# Reading an antibody interface on a carrier domain, one mutation at a time

The surface to picture here is mostly helical and mostly greasy. One target helix runs through S46, L47, V50, L51, T54, E55 and E58: oily at one end, acidic at the other. Beside it lie a loop around L23, V24 and P25 and a second greasy patch around L64 and L72, with T68 and E69 close by. The binder, an antibody Fv, covers this area with both chains.

The target is a carrier domain-containing protein from Actinomycetes. Carrier domains typically hold intermediates for enzymes during biosynthesis.

Target sequence: MPDTTDTRAAIEAAARDQLSLVLVPEVEPEAIDPGADMVAAYGLTSLNKVLFLTEVCEETGVDLAHFTEHDLADMKTLGDVTEALARHHHATTGA

Starting binder, heavy chain (H:) then light chain (L:): VH: QVQLKQSGPGLVAPSQSLSITCTVSGFSSSHYIVSWVRQPPGKGLEWLGVIASPDLGLYNSALKSRLTISKDNSKSQVFLKMNSLQSEDTARYYCASLVNIYQYTKYWGQGTSVTVSA VL: DVLMTQSPLSLPVSLGDQASISCRSSQSLLNSLGPNYIEWYLQKPGQSPKLLIYKLSKRASGVPNRFSGSGSGTDFTLKISRVEAEDLGVYYCFQEAQEPMTFGGGTKLEIK

Backbone model:
């Protein structure tokens, strides 16, 4: 459980950083509401959502190929992104 | 150096299909995004779509019914396929990739000139 | 679909002039945070397009500071403070705020 919790926290931190960077203007990572709809609250475009997910996957080691267009449509909040990636993250501890 | 090299036929008969391959090299990771753009002779640019992974892409809705963009991660290749070609599909077709979101660097293929003639 | 209308279609200049190219969208491209996802490209004869400006006003790597982008809502402008010979070609605006993403019709920058 501790490794899973640390993994989720690392994924959330990466998602906050990458969402902050694709938004124009940037929103501080700490100011992002993980429950807010990213389109409605932050104006996230479809292309920038794809870019954002790609970068979070690169940073966290989650394989982007796990996600389809339907999965992306279901990721409405930062919390949704974190949860979806956490389900597919491979633990590196003990490797 | 990042490079995008295109291959595919230059002359296509009407009603036939087009297939263009964009081979990507020089990336440090397999997570790259490729866009497709075309330009009819003497005219402007038209966005066709973008692909990030085999099941994740965005498509120009006007062309969606006859356009497929696909990605083969094992070969570092992205494909543009278009069915039912007509004379108005005559254009130079480009692939382009966004390499670095922080520096926002784009690299373009050399373009593939496609002529649809009887 | 968002129509991007550029003006002028042709812009003859002398080297050293300031140039201003306009792009107007058929509907507002503002989002809840304000700024617009607007890009500007230069295509020189026989070449692939080259990105100049992204995210409305940010210069792409290697692009000189004589290029600047601005605008809001439906009205966008690319300015070149002192035109040089390598600046000649066709300029396109591009919006990635709404699907399908669309280019403007182009503005040809050419010598008088």
């Amino acid at each position: 459980m501790p490794d899973t919790t640390d993994t989720r926290a690392a994924i959330e931190a990466a998602a906050r950083d990458q969402l902050s960077l694709v938004l124009v203007p940037e929103v501080e990572p700490e100011a992002i509401d993980p429950g807010a709809d990213m389109v409605a609250a932050y104006g996230l475009t479809s292309l920038n959502k794809v870019l954002f997910l790609t970068e979070v996957c690169e940073e966290t080691g989650v394989d982007l190929a796990h996600f389809t267009e339907h999965d992306l449509a279901d990721m409405k909040t930062l919390g949704d992104v974190t949860e979806a990636l956490a389900r597919h993250h491979h633990a590196t501890t003990g490797a | 150096q990042v490079q995008l090299k295109q291959s595919g036929p230059g002359l296509v008969a009407p009603s036939q299909s087009l297939s263009i391959t964009c081979t990507v090299s020089g990336f440090s990771s397999s997570h790259y995004i490729v866009s497709w753009v075309r330009q009819p002779p003497g005219k402007g640019l038209e966005w066709l779509g973008v692909i990030a992974s085999p099941d994740l892409g965005l498509y120009n809705s006007a062309l969606k019914s006859r356009l497929t963009i696909s990605k083969d991660n094992s070969k570092s290749q992205v494909f543009l396929k278009m069915n039912s070609l007509q004379s108005e599909d005559t254009a130079r077709y480009y692939c382009a990739s966004l390499v670095n979101i922080y520096q926002y660097t784009k690299y373009w293929g050399q373009g593939t000139s496609v002529t649809v003639s009887a | 679909d968002v129509l991007m209308t550029q003006s002028p279609l042709s812009l003859p200049v002398s080297l050293g002039d300031q140039a201003s190219i306009s792009c107007r969208s058929s509907q507002s491209l503002l989002n809840s945070l304000g700024p617009n996802y607007i890009e500007w490209y230069l295509q020189k004869p026989g070449q692939s397009p080259k990105l100049l400006i992204y995210k409305l006003s940010k210069r792409a790597s290697g692009v000189p500071n004589r290029f600047s982008g601005s605008g809001s809502g439906t009205d966008f402008t690319l300015k070149i403070s002192r035109v040089e010979a390598e600046d000649l070609g066709v300029y396109y605006c591009f919006q990635e705020a709404q699907e399908p993403m669309t280019f403007g019709g182009g503005t040809k920058l050419e010598i008088k």

Binder residues carry the H: or L: prefix, target residues have none, and numbering simply counts along each chain. All structures and binding outcomes below are computational estimates drawn from predicted interfaces; nobody has measured them.

In the starting model, the heavy chain covered the acidic end of the helix and the L64/L72 patch, while the light chain sat over the loop and the region near G43 and L47. Each trial changed the working design, meaning the best one so far.

## Trial 1: H:L98→T

H:L98, in CDR-H3, rested against L51 on the target helix. The mutation put a smaller, more polar threonine there.

So here's the deal with the H:L98→T variant: it was predicted to bind the target about the same, and the working design stayed as it was. The threonine made only slight contact with L51. Elsewhere, H:H31 gained an H-bond to the backbone of E58 while L:S32 lost one to the backbone of A41. The leucine's greasy contact probably contributed little by itself.

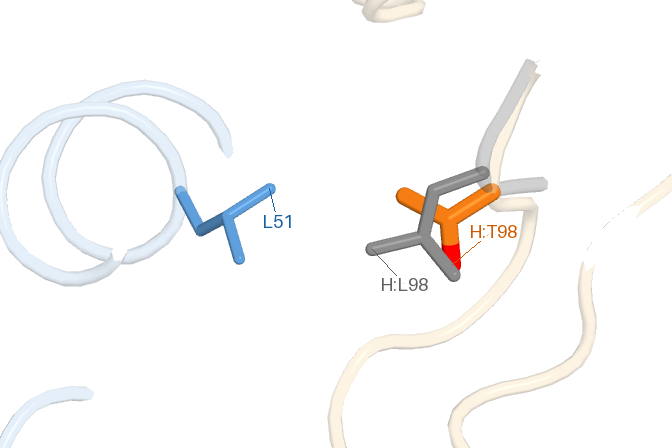
Close-up of H:L98→T beside target residue L51, with the old side chain in gray, the new one in orange and the target in blue. Dashes in these pictures mark polar contacts in a single prediction; the text follows the consensus of the predictions, so the two can differ.

## Trial 2: H:L58→E

H:L58, in CDR-H2, lay against S46 and L47. The mutation replaced this oily side chain with a negatively charged one.

Think of H:L58→E as a predicted downgrade to binding; it was not carried forward. The glutamate did form an H-bond to S46, but contact with L47 was gone, and so was the H-bond from H:H31 to E58. A likely reason is that a charge is poorly suited to a spot beside leucine and valine, and one new H-bond didn't make up for it.

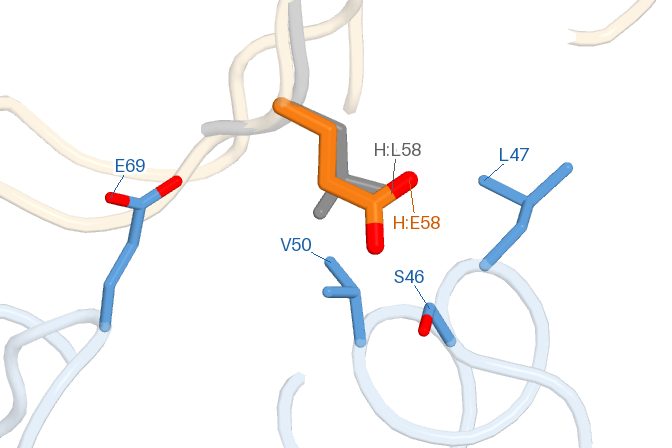
Close-up of H:L58→E with target residues S46, L47, V50 and E69.

## Trial 3: H:L56→K

H:L56, also in CDR-H2, nestled against L64 and L72. Here it became a long, positively charged lysine.

With H:L56→K on board, the binder's affinity for the target was expected to fall, and by a large margin, so the leucine stayed. The model gave no trustworthy placement for this variant, so its contacts can't be read. The plausible explanation is a charge forced up against a greasy patch.

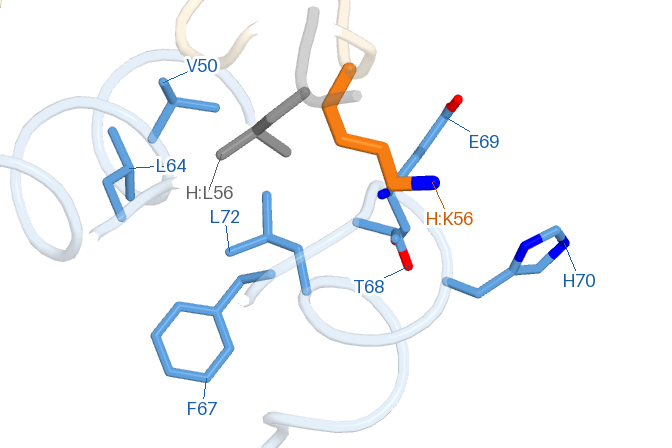
Close-up of H:L56→K, laid onto the earlier design's pose, with target residues V50, L64, F67, T68, E69, H70 and L72.

## Trial 4: H:L56→M

Same position, same starting contacts with L64 and L72, but now the replacement was methionine, which is also oily and is more flexible.

The binder carrying H:L56→M matched the working design in predicted binding, so nothing changed hands. Methionine touched V50, L53, L64, F67 and L72, a wider set than leucine had. Keeping the greasy character seems to have been enough to hold binding level, though the extra contacts bought no predicted gain.

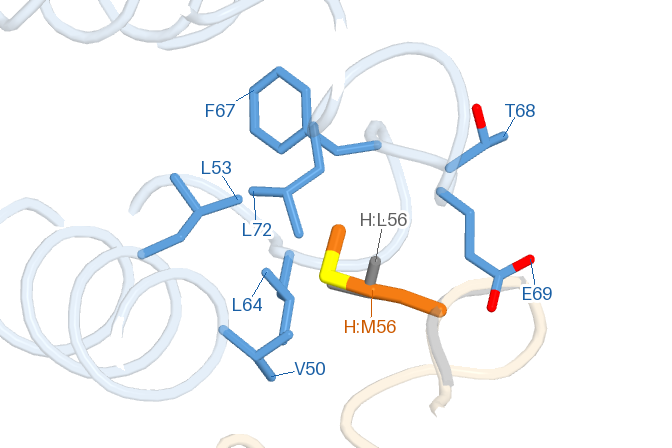
Close-up of H:L56→M with target residues V50, L53, L64, F67, T68, E69 and L72.

## Trial 5: H:G57→P

H:G57 sits next door in CDR-H2 and only grazed E69. The mutation swapped the most flexible residue for the most rigid.

Incorporating H:G57→P was predicted to reduce affinity, and the glycine was kept. The proline still only grazed E69. The visible losses were on the light chain: the H-bond from L:N31 to the backbone of G43, and the contact between L:E99 and S46. Proline's rigidity may have disturbed the loop, but the contacts don't show that directly.

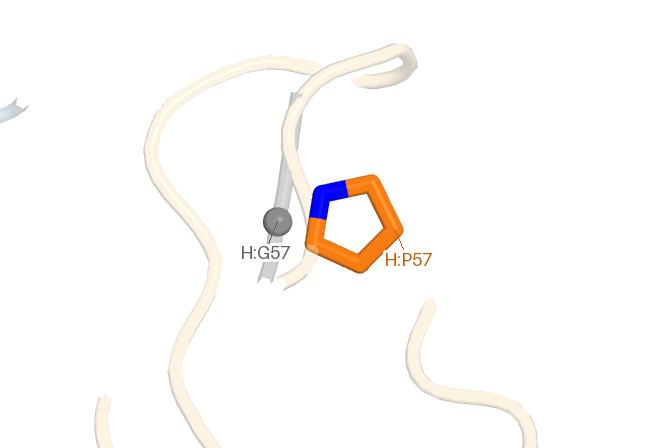
Close-up of H:G57→P, with no target residue near enough to be drawn.

## Trial 6: H:H31→N

H:H31, in CDR-H1, touched T54, C57 and E58 and H-bonded to E58. Asparagine is smaller, but still polar.

The entry for H:H31→N listed its predicted effect on binding as favorable, and it became the new working design. The asparagine reached the backbone of V62 and L64 with H-bonds while touching E58 and L64. Around it, H:S28 gained an H-bond to E58, H:S53 gained one to the backbone of F67, and H:P54 met A65. The contact between L:E99 and S46 was lost. A compact amide that can H-bond to exposed backbone probably suits this spot.

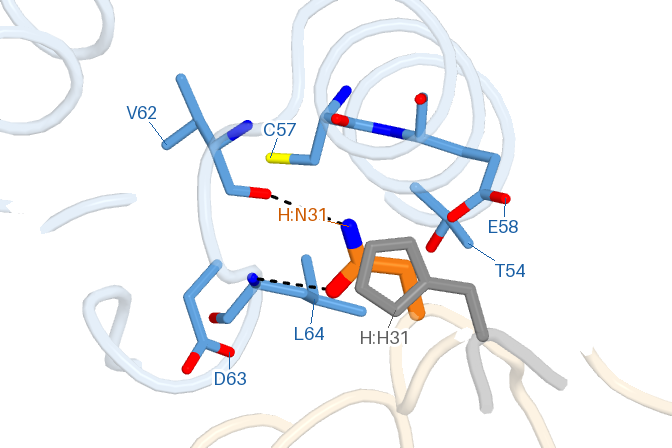
Close-up of H:H31→N with target residues T54, C57, E58, V62, D63 and L64.

## Trial 7: H:N31→S, H:L56→I and H:G57→Q

Three mutations arrived together. H:N31 had the contacts just described, H:L56 now lay against T68, E69 and L72, and H:G57 still only grazed E69.

So here's the deal with this triple variant: it was predicted to bind the target far worse, and it was dropped. The serine kept an H-bond to E58 but lost those to the backbone of V62 and L64. The isoleucine touched V50, L64, F67, T68 and L72, and the glutamine only brushed E69. The neighboring gains at H:S28, H:S53 and H:P54 vanished too. Serine's shorter reach may be part of it, but the trial can't separate the three.

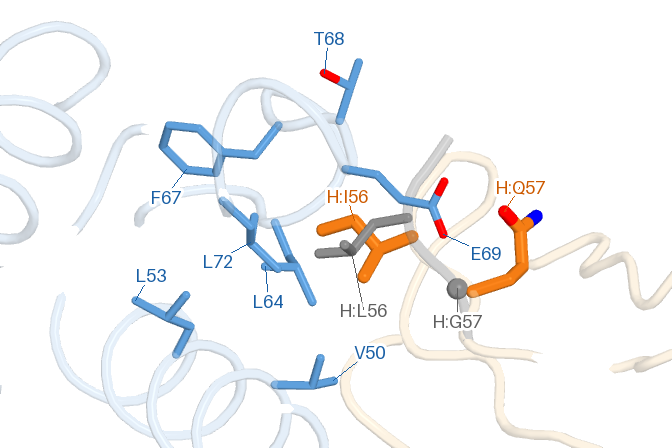
Close-up of H:L56→I and H:G57→Q with target residues V50, L53, L64, F67, T68, E69 and L72.

## Trial 8: H:L56→V, H:L98→I and L:N31→L

H:L56 touched T68, E69 and L72, and H:L98 touched L51. L:N31, in CDR-L1, lay against G43 and H-bonded to its backbone.

Think of this trio as a predicted downgrade to binding; the working design stood. Valine kept T68 and L72 but not E69, isoleucine still met L51, and the light-chain leucine, unable to H-bond through its side chain, made only faint contact with G43. That lost H-bond may have hurt, but the blame can't be assigned to one mutation.

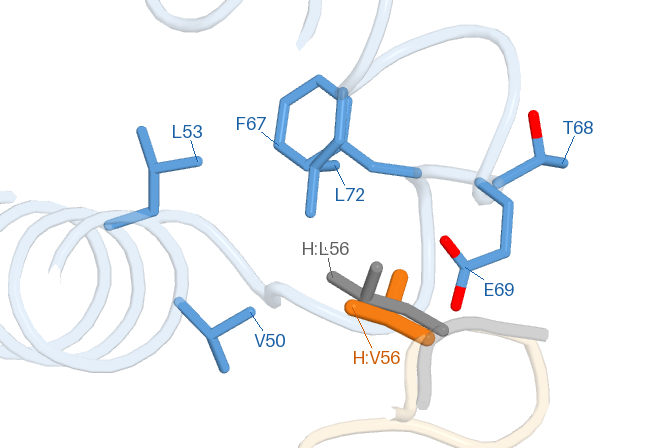
Close-up of H:L56→V with target residues V50, L53, F67, T68, E69 and L72.

## Trial 9: L:E99→D

L:E99, in CDR-L3, H-bonded to S46. Aspartate carries the same charge on a shorter side chain.

With L:E99→D in place, affinity for the target was expected to hold steady, so the glutamate remained. The aspartate kept the H-bond to S46, and L:Y37 picked up contacts with V24, including an H-bond to its backbone. Preserving the acid probably preserved the interaction.

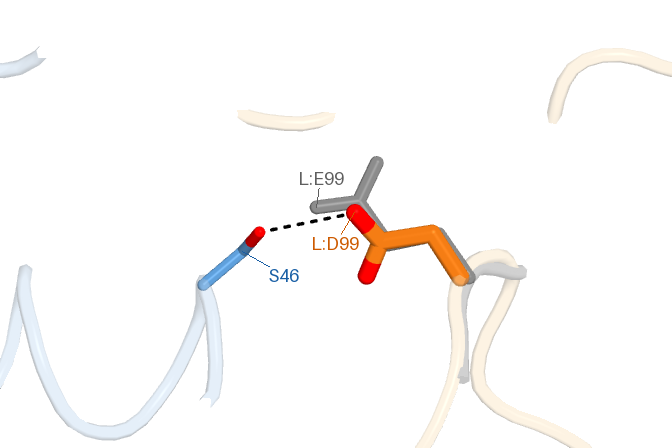
Close-up of L:E99→D with target residue S46.

## Trial 10: L:Y37→L

L:Y37, in CDR-L1, lay against T45 and N48. Leucine gave up both the ring and the hydroxyl.

The binder carrying L:Y37→L matched the working design in predicted binding, and the tyrosine was retained. The leucine moved its contact to V24, and the H-bond from L:E99 to S46 disappeared. The oily contact with V24 may have offset what was lost.

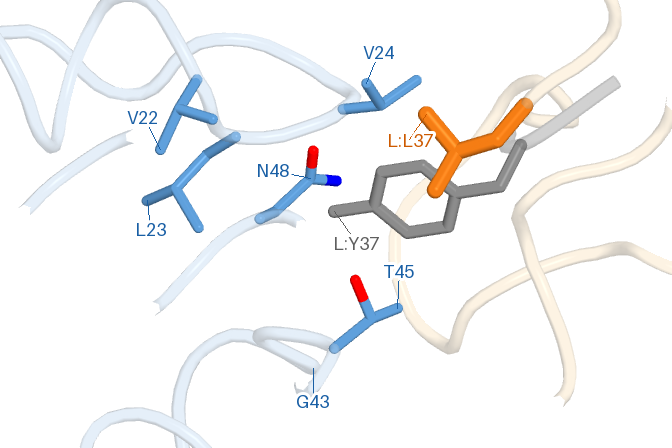
Close-up of L:Y37→L with target residues V22, L23, V24, G43, T45 and N48.

## Trial 11: H:N31→V, H:L56→F and L:E99→L

This set replaced the H-bonding H:N31, the L72-facing H:L56, and L:E99 with its H-bond to S46. All three newcomers were oily.

Incorporating the three together was predicted to reduce affinity severely, and none was kept. The model couldn't place the variant reliably, so there are no new contacts to interpret. Two polar side chains that had made H-bonds were gone, which may have contributed, but the individual effects remain tangled.

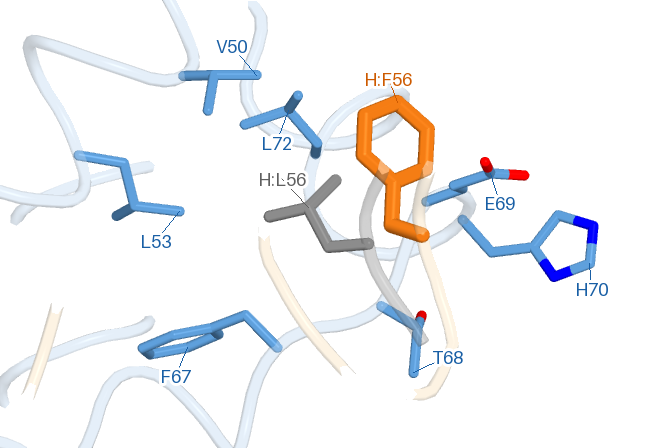
Close-up of H:L56→F, laid onto the earlier design's pose, with target residues V50, L53, F67, T68, E69, H70 and L72.

## Trial 12: H:I33→A

H:I33, in CDR-H1, rested against L51 and T54. Alanine removed most of that side chain.

The entry for H:I33→A listed its predicted effect on binding as favorable, and the alanine joined the working design. Oddly, it made only slight contact with T54 and none worth noting with L51. The contacts alone don't explain the gain.

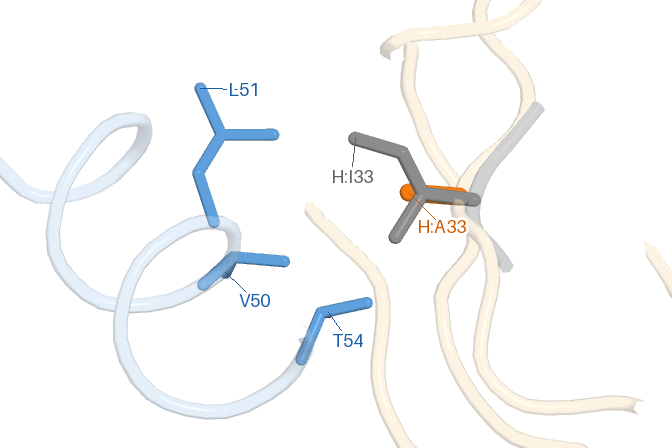
Close-up of H:I33→A with target residues V50, L51 and T54.

## Trial 13: H:I101→A

H:I101, in CDR-H3, touched L21, V22 and E55. This was another cut from isoleucine to alanine.

So here's the deal with the H:I101→A variant: it was predicted to bind the target about the same, and the isoleucine stayed. Alanine kept contact with E55 but lost L21 and V22, as its small size would suggest. Those greasy contacts seem not to have been decisive.

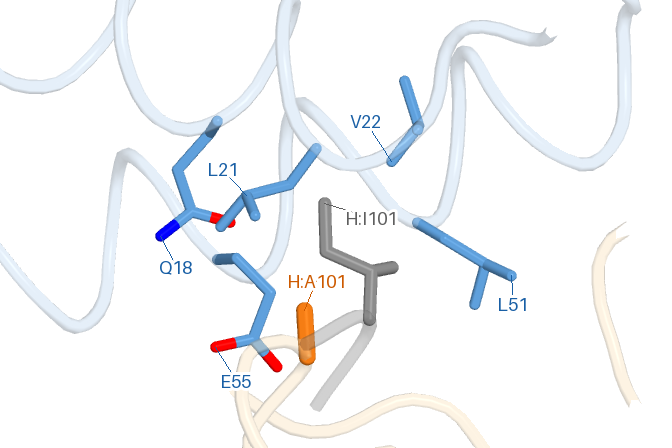
Close-up of H:I101→A with target residues Q18, L21, V22, L51 and E55.

## Trial 14: H:Y32→S

H:Y32, in CDR-H1, made only glancing contact with T54 and L64. Serine took away its large aromatic ring.

Think of H:Y32→S as a steep predicted downgrade to binding; the tyrosine was kept. The serine had no lasting contact with the target, and the neighbors suffered: H:S28 and H:S29 lost their H-bonds to E58, and H:N31 lost contact with L64. The ring's bulk may help support the loop, mattering more than its own contacts suggest.

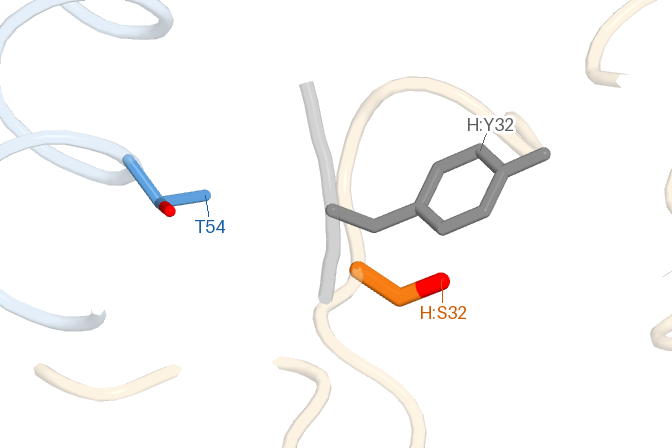
Close-up of H:Y32→S with target residue T54.

## Trial 15: H:L56→T

H:L56 was still touching T68, E69 and L72. Threonine is smaller and partly polar.

With H:L56→T, affinity was expected to fall, and leucine held its place. Only the contact with L72 survived, and H:N31 lost its contact with L64. Less greasy surface is the likely reason.

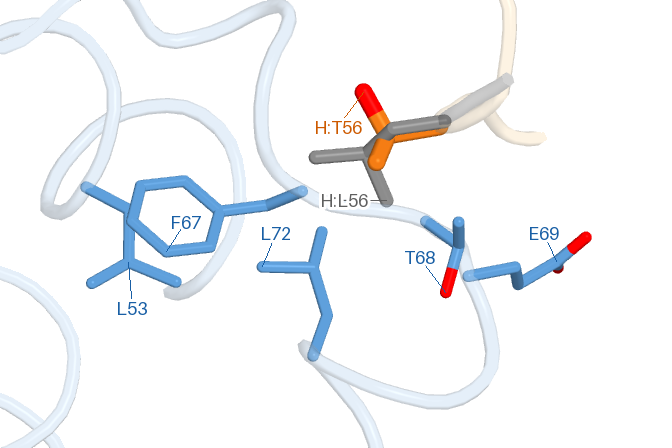
Close-up of H:L56→T with target residues L53, F67, T68, E69 and L72.

## Trial 16: H:N31→S, H:D55→G and H:L58→F

H:N31 now H-bonded to the backbone of C57, V62 and L64. H:D55 touched T68 and shared a backbone-to-backbone H-bond with E69, and H:L58 lay against S46 and V50.

The binder carrying all three fell far behind the working design in predicted binding, and they were set aside. The serine only brushed T54 and E58, and the glycine only brushed E69. The phenylalanine did touch S46, L47 and V50. Lost H-bonding probably outweighed that added contact, though the three can't be untangled.

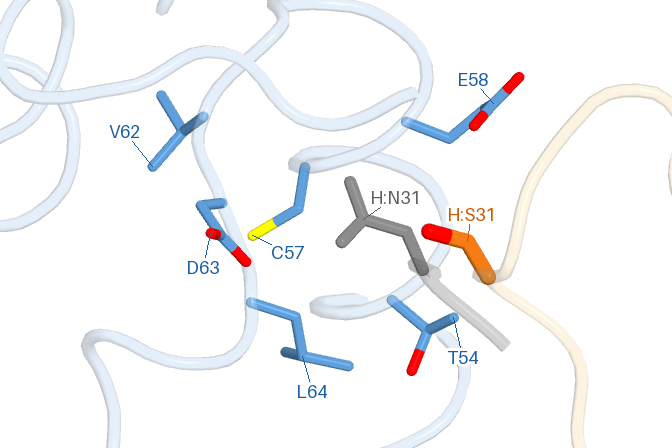
Close-up of H:N31→S with target residues T54, C57, E58, V62, D63 and L64.

## Trial 17: H:N100→T, L:P35→G and L:N36→S

H:N100 only skimmed E55. L:P35 rested against V24, and L:N36 skimmed the same residue.

Incorporating these three was predicted to boost affinity, and all were carried forward. The direct contacts stayed slight: threonine near E55, glycine near V24 and P25, serine near V24. L:N31 gained an H-bond to the backbone of V24, while H:Y102 lost contact with L21. Glycine's flexibility may have helped CDR-L1 settle, but no single mutation can claim the result.

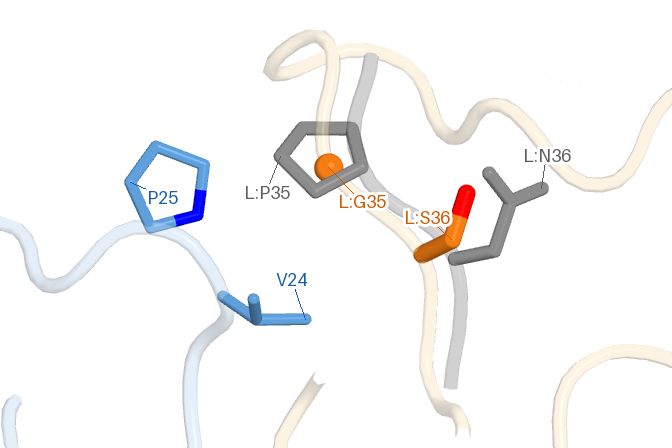
Close-up of L:P35→G and L:N36→S with target residues V24 and P25.

## Trial 18: H:V99→I

H:V99, in CDR-H3, only skimmed E55. Isoleucine is slightly larger and just as oily.

The entry for H:V99→I listed its predicted effect on binding as null, and the valine stayed. The isoleucine skimmed E55 as well. H:F27 gained contact with E58, while H:S28 lost its H-bond there and H:I101 lost contact with L21. So similar a side chain, with so little contact, gave little reason for change.

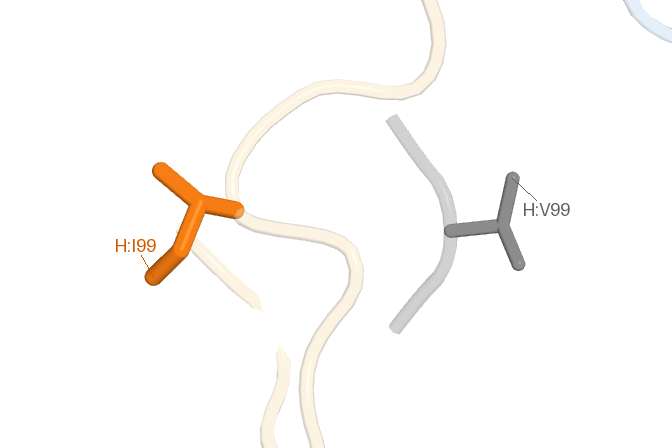
Close-up of H:V99→I, with the old binder laid onto the new pose and no target residue near enough to be drawn.

## The design that came out ahead

The overall best was the working design after trial 17, carrying H:H31→N, H:I33→A, H:N100→T, L:P35→G and L:N36→S. It was predicted to bind far better than the starting binder.

Final binder, heavy chain then light chain: VH: QVQLKQSGPGLVAPSQSLSITCTVSGFSSSNYAVSWVRQPPGKGLEWLGVIASPDLGLYNSALKSRLTISKDNSKSQVFLKMNSLQSEDTARYYCASLVTIYQYTKYWGQGTSVTVSA VL: DVLMTQSPLSLPVSLGDQASISCRSSQSLLNSLGGSYIEWYLQKPGQSPKLLIYKLSKRASGVPNRFSGSGSGTDFTLKISRVEAEDLGVYYCFQEAQEPMTFGGGTKLEIK

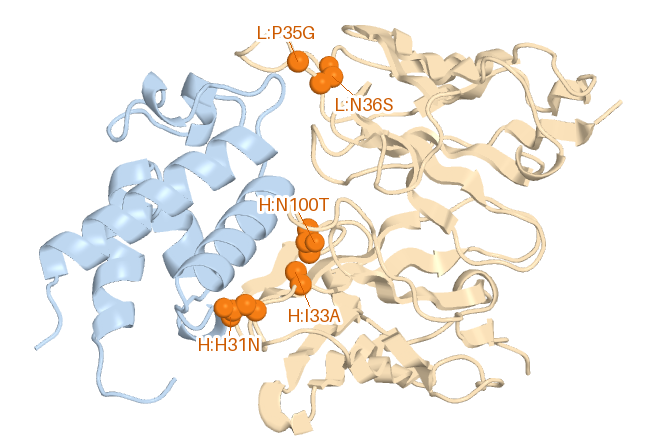
The whole final complex, with the target in pale blue, the binder in pale orange and the side chains that differ from the start as orange spheres.

## What this target wants from a binder

The predictions favor a greasy, unbranched side chain at H:56, facing L72 and its neighbors. Leucine and methionine came out level, threonine was worse and lysine much worse. Isoleucine, valine and phenylalanine appeared only in losing combinations, so their own effects are unclear. At H:58, leucine is favored over glutamate; phenylalanine was never tested alone.

At H:31, they favor asparagine, which H-bonds to the target's backbone around V62 and L64. It beat histidine directly, while serine and valine fared badly only in company. Keep the tyrosine at H:32 despite its modest contacts, and be wary of proline at H:57. Alanine is favored at H:33, for reasons the contacts don't reveal.

On the light chain, an acid at L:99 suits S46, with glutamate and aspartate level. L:N31 is worth keeping for its H-bonds to the target's backbone, though its replacement was tested only in a group. There is more freedom at H:98, H:99, H:101 and L:37, where at least one substitution each left predicted binding about level.

Above all, avoid putting charge against the leucine-rich patches, and don't judge a residue only by how much target it touches.